# A nanobody against a Micromonosporaceae FkbM methyltransferase

We began with a nanobody modelled against a methyltransferase FkbM domain-containing protein from Micromonosporaceae. Its CDR3 lay across a largely hydrophobic surface, with CDR1 and CDR2 alongside. Nothing here was measured: both the structures and the effects on binding were computed.

The target sequence: MERMRLPNGYDVMQLNAGETSLMYRNIVTGRAYLQHGVTLTPGGTVFDVGANVGVASLFFHWEAASRVFAFEPAPRCYQALAANFAEHRIRGAAYPFALSDRPGRAVLTNYPQITAMTSFHADRGYDEQLTRAFLANSGFDTDDIEEMVADRHDSETLTCELRTFSEVADELDGEPIDLLKINVEKAEVEVLRGIAERHWPTIRQVVVQLHDIGGRLHELRQELTERGYRVGVAQDPLLTGTDIFELFAVRPTGGAR

The starting nanobody, numbered sequentially rather than by an antibody scheme: EVQLVESGGGVVQPGGSLRLSCAASGFTSDFLLEYWYRQAAGIERELIARIDDFGVTEYVDSVKGRFTISRDNSENTMYLQMNSLRAEDTGLYYCAKDAFFGPFATLIIWGQGTLVTVSS

In CDR3, F100 rested against target L22 and F134, while F101 reached a patch around target L135. CDR1 leaned on the helix carrying target R25, which formed a salt bridge with D53 of CDR2. The nanobody's N-terminus met target F140 and D144. We compared each design with the parent sequence, meaning the best one up to that point.

## CDR2 and the tip of CDR3

We started with D52V in CDR2, where the aspartate had only grazed target P7. The change was predicted to weaken binding. The valine could not be placed reliably, so the contacts offered no explanation.

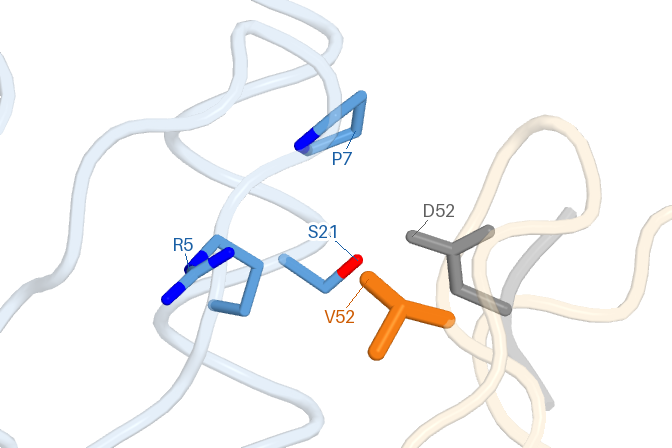
D52V is shown near target R5, P7 and S21, with the old side chain gray, the new one orange and target residues blue. Here and below, any dashes link polar atoms that lie close in one sampled model; the text goes by what most predictions agree on, which may be fewer bonds.

P103R replaced a CDR3 proline that sat against target F134 and L239. Predicted affinity was far lower, and no dependable pose emerged. A long, charged side chain probably suited those hydrophobic neighbours poorly, and the loop may also have needed proline's rigidity.

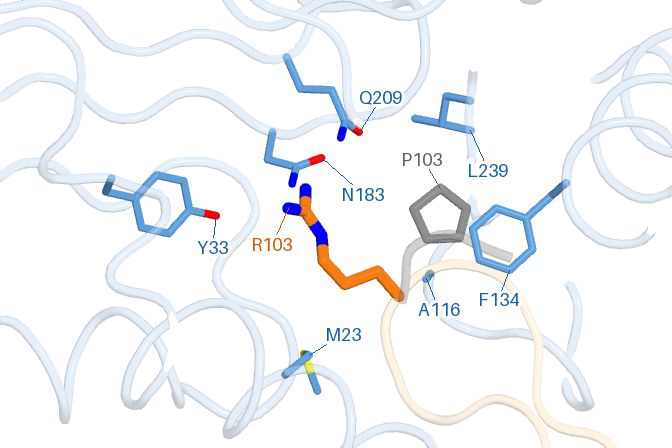
P103R is laid onto the parent's pose, among target M23, Y33, A116, F134, N183, Q209 and L239.

Next door, F104Q removed a ring that contacted target M23, N26 and I27. The calculation showed no real preference. Glutamine only brushed target residues such as L22, A116 and Q209, suggesting that the ring had brought little net benefit.

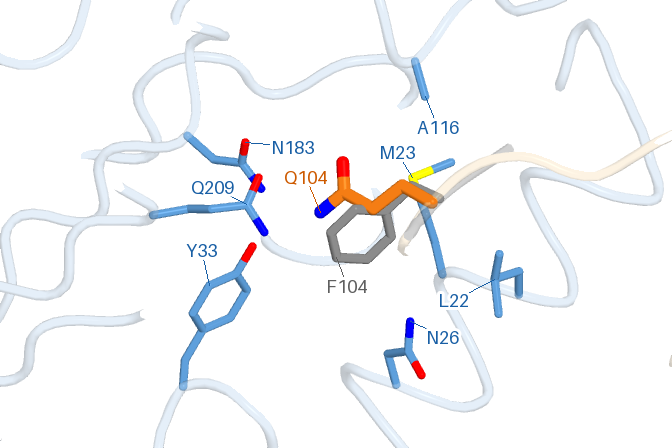
F104Q is shown with target L22, M23, N26, Y33, A116, N183 and Q209.

F101I/A105P altered CDR3 on both sides of those positions. Binder F101 had spread over target residues including I114, T131, L135 and M148, and binder A105 also touched I114. The pair was strongly disfavored by the calculation. No trustworthy pose resulted, and this design alone could not tell us which change was responsible.

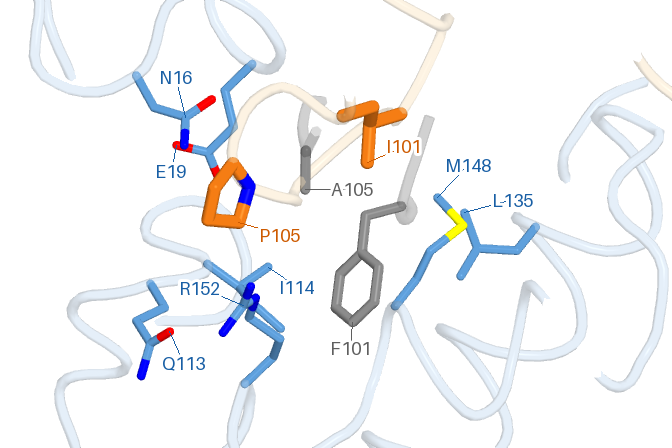
F101I/A105P is shown with target N16, E19, Q113, I114, L135, M148 and R152.

Back in CDR2, F54Y added a hydroxyl to a ring lying against target P7, Y24 and T29. Predicted affinity stayed about the same. Tyrosine kept those neighbours and hydrogen-bonded to T29, while contacts shifted elsewhere. The starting design remained the parent sequence.

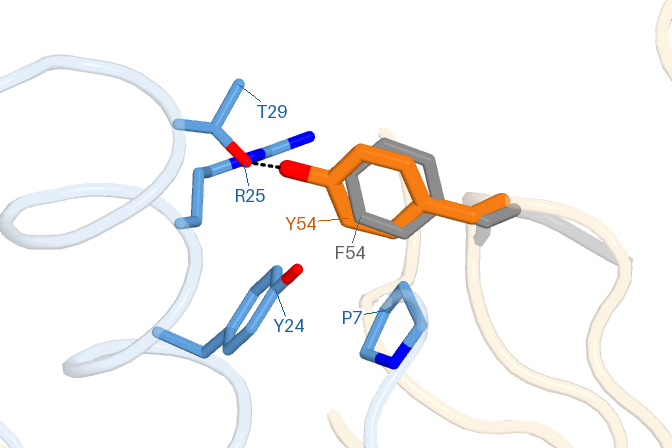
F54Y appears beside target P7, Y24, R25 and T29.

## CDR3 around target F134 and F140

F100P put proline in place of the CDR3 ring that met target L22 and F134. This design was predicted to bind far better, and it became the parent sequence. Proline nestled against target F134 and F140, while binder T28 gained contact with target S138 and F140, including a hydrogen bond to the S138 backbone. Its compact ring may have fixed a useful bend in the loop and let CDR1 approach.

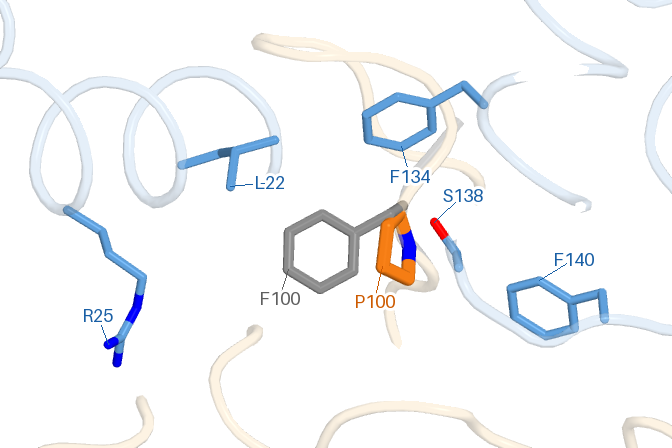
F100P is shown with target L22, R25, F134, S138 and F140.

A99I enlarged the preceding residue, an alanine that scarcely reached target F140 and M148. The change was predicted to stabilize the complex and was carried forward with F100P. Isoleucine packed against F140, plausibly filling hydrophobic space that alanine had left open. Elsewhere, binder D30 gained a salt bridge to target R25 and binder D98 a hydrogen bond to the target G18 backbone, although binder T28 let go of target S138.

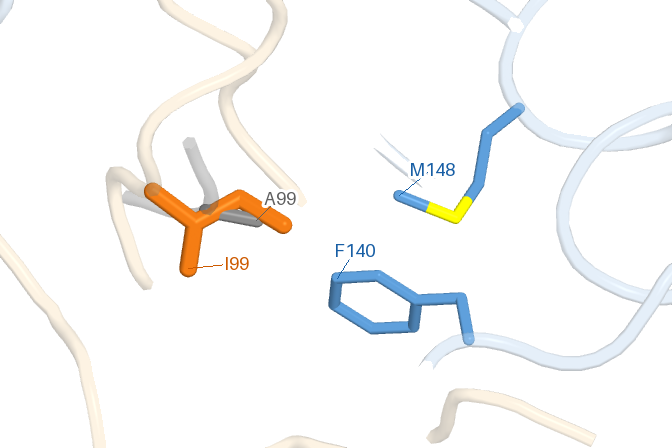
A99I appears beside target F140 and M148.

Then came F101I alone, where the phenylalanine touched target I114, T131, L135, M148, V149 and R152. Predicted binding was essentially unchanged, and the parent sequence stood. Isoleucine retained I114, T131 and L135, apparently enough of the patch. That cast suspicion on A105P in the earlier pair, although the parent sequence had since changed.

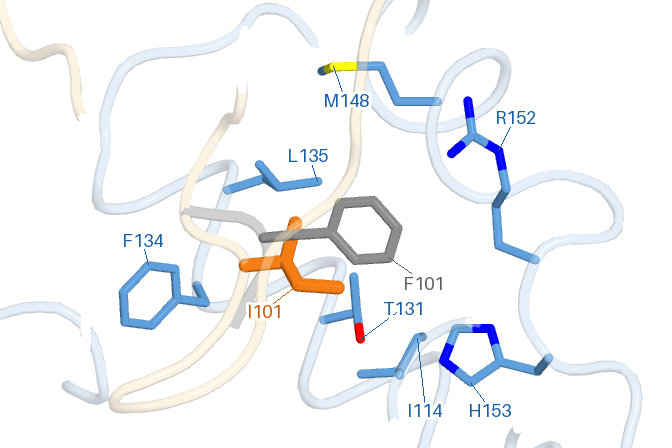
F101I is shown among target I114, T131, F134, L135, M148, R152 and H153.

## The polar edges

F54Y was tested again in the current parent sequence, where the ring contacted only target P7. The calculation neither favored nor disfavored it. Tyrosine added contact with target Y24 and a hydrogen bond to target T29. In both backgrounds, that bond may merely have replaced one to water.

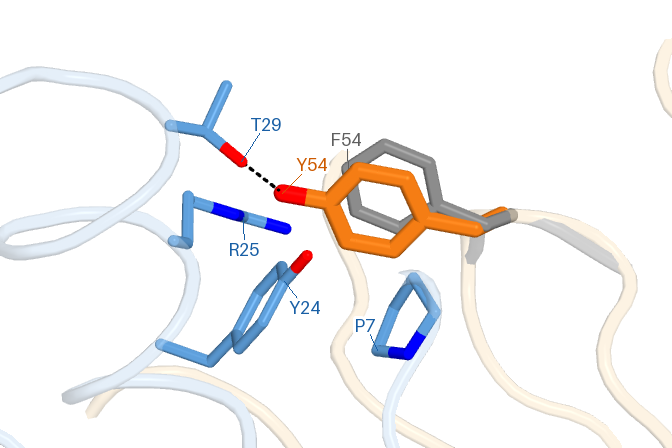
F54Y is shown with target P7, Y24, R25 and T29.

Toward the end of CDR3, L107Y exchanged a leucine resting on target M148 and R152. The design was predicted to bind about as well as the parent sequence and was not kept. Tyrosine held on to M148 and hydrogen-bonded to target D151, but no longer lay against R152, perhaps an even trade.

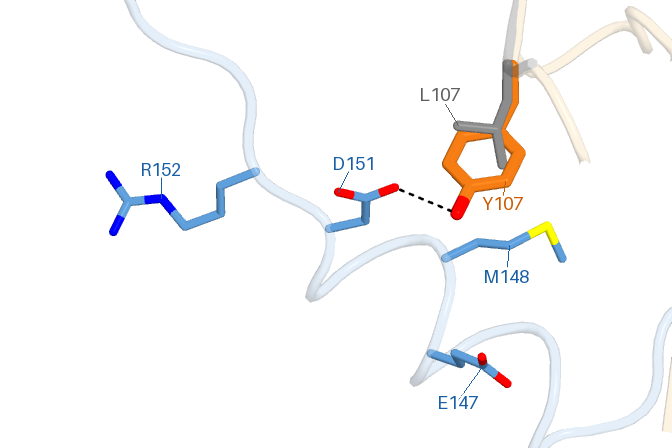
L107Y appears with target E147, M148, D151 and R152.

D30N/D53R changed aspartates in CDR1 and CDR2, each salt-bridged to target R25. Together they were predicted to destabilize the complex. N30 still hydrogen-bonded to R25, but R53 brought a positive charge close to it, and binder F31 lost its backbone hydrogen bond to the same arginine. Lost attraction and added repulsion were the likely causes, though we could not separate the two changes.

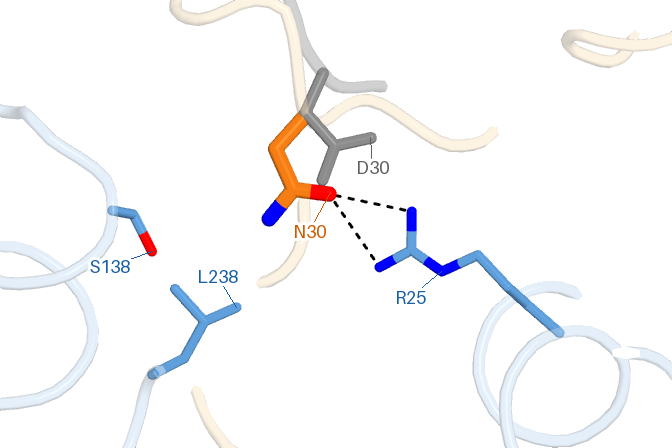
D30N is shown with target R25, S138 and L238.

## CDR3 around target I114 and A116

F104T shortened a CDR3 side chain that, in this parent sequence, lay against target E185 and Q209. Predicted affinity hardly moved, so phenylalanine stayed. Threonine made only glancing contacts, including target L22, A116 and E185. As with glutamine, the ring seemed dispensable.

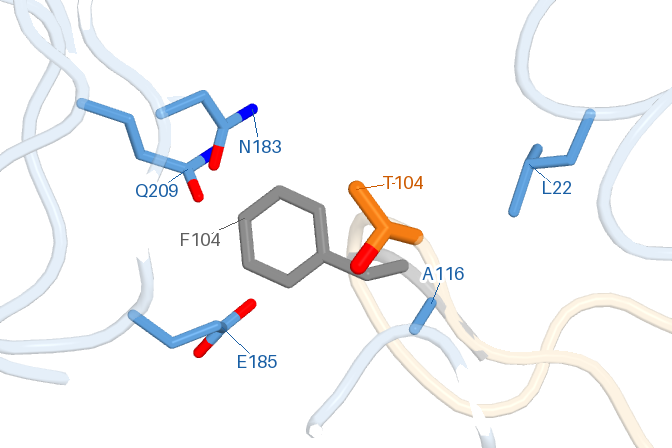
F104T is shown among target L22, A116, N183, E185 and Q209.

A105F placed a ring where the binder's alanine had touched target I114. This design was predicted to bind worse. Phenylalanine reached target I114, A116, M117 and F134, but binder P100 lost target F134, binder T28 lost target F140, and binder V56 lost target R5. The extra bulk probably pushed other parts of the nanobody out of position.

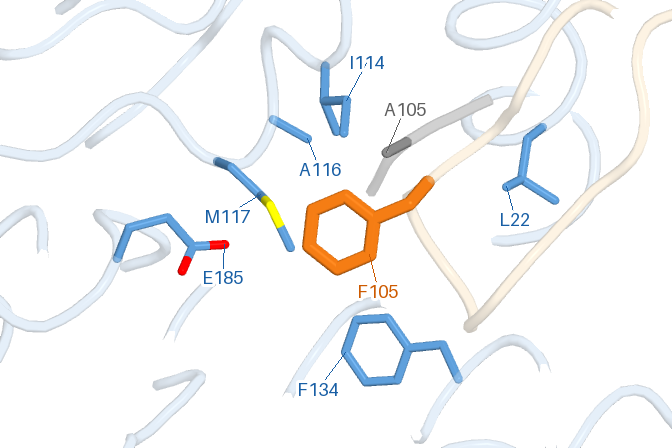
A105F appears with target L22, I114, A116, M117, F134 and E185.

F101I/F104G replaced both CDR3 phenylalanines, one on the patch around target L135 and the other against target E185 and Q209. The combination was predicted to strengthen binding and became the parent sequence. I101 contacted target T131, L135 and R152, while G104 only skimmed target E19, L22 and A116. Binder D98 lost its hydrogen bond to target G18, so the contacts did not explain the gain. Because F101I alone had been neutral in the same background, the benefit likely required F104G, alone or in partnership. Glycine may have relieved crowding or allowed a backbone turn that glutamine and threonine could not.

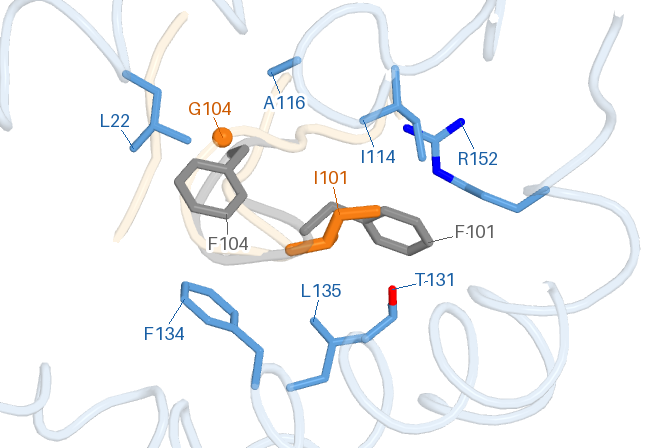
F101I/F104G is shown with target L22, I114, A116, T131, F134, L135 and R152.

## The whole interface

The best design carried A99I/F100P/F101I/F104G. It was predicted to bind far better than the start, with a confidently modelled interface.

Its sequence was: EVQLVESGGGVVQPGGSLRLSCAASGFTSDFLLEYWYRQAAGIERELIARIDDFGVTEYVDSVKGRFTISRDNSENTMYLQMNSLRAEDTGLYYCAKDIPIGPGATLIIWGQGTLVTVSS

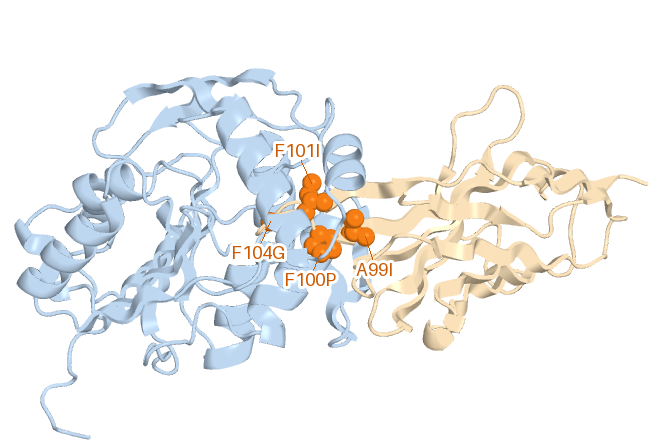
The whole final complex is shown with the target pale blue, the binder pale orange and side chains that differ from the start as orange spheres.

So what did this target want? The predictions favored a compact, hydrophobic CDR3, with isoleucine at 99 against target F140 and proline at 100 against target F134. Binder position 101 accepted either isoleucine or phenylalanine beside target L135. Further along the loop, they favored proline at 103, glycine at 104 when paired with I101, and a small alanine at 105. Outside CDR3, they favored keeping the binder's acidic pair, D30 and D53, around target R25.

Tyrosines at binder positions 54 and 107 added hydrogen bonds without raising predicted affinity. The calculations argued against valine at 52, arginine at 103, phenylalanine and probably proline at 105, and trading the acidic pair for a neutral and a positive residue. On this surface, a CDR3 that fitted appeared to matter more than one that touched more residues.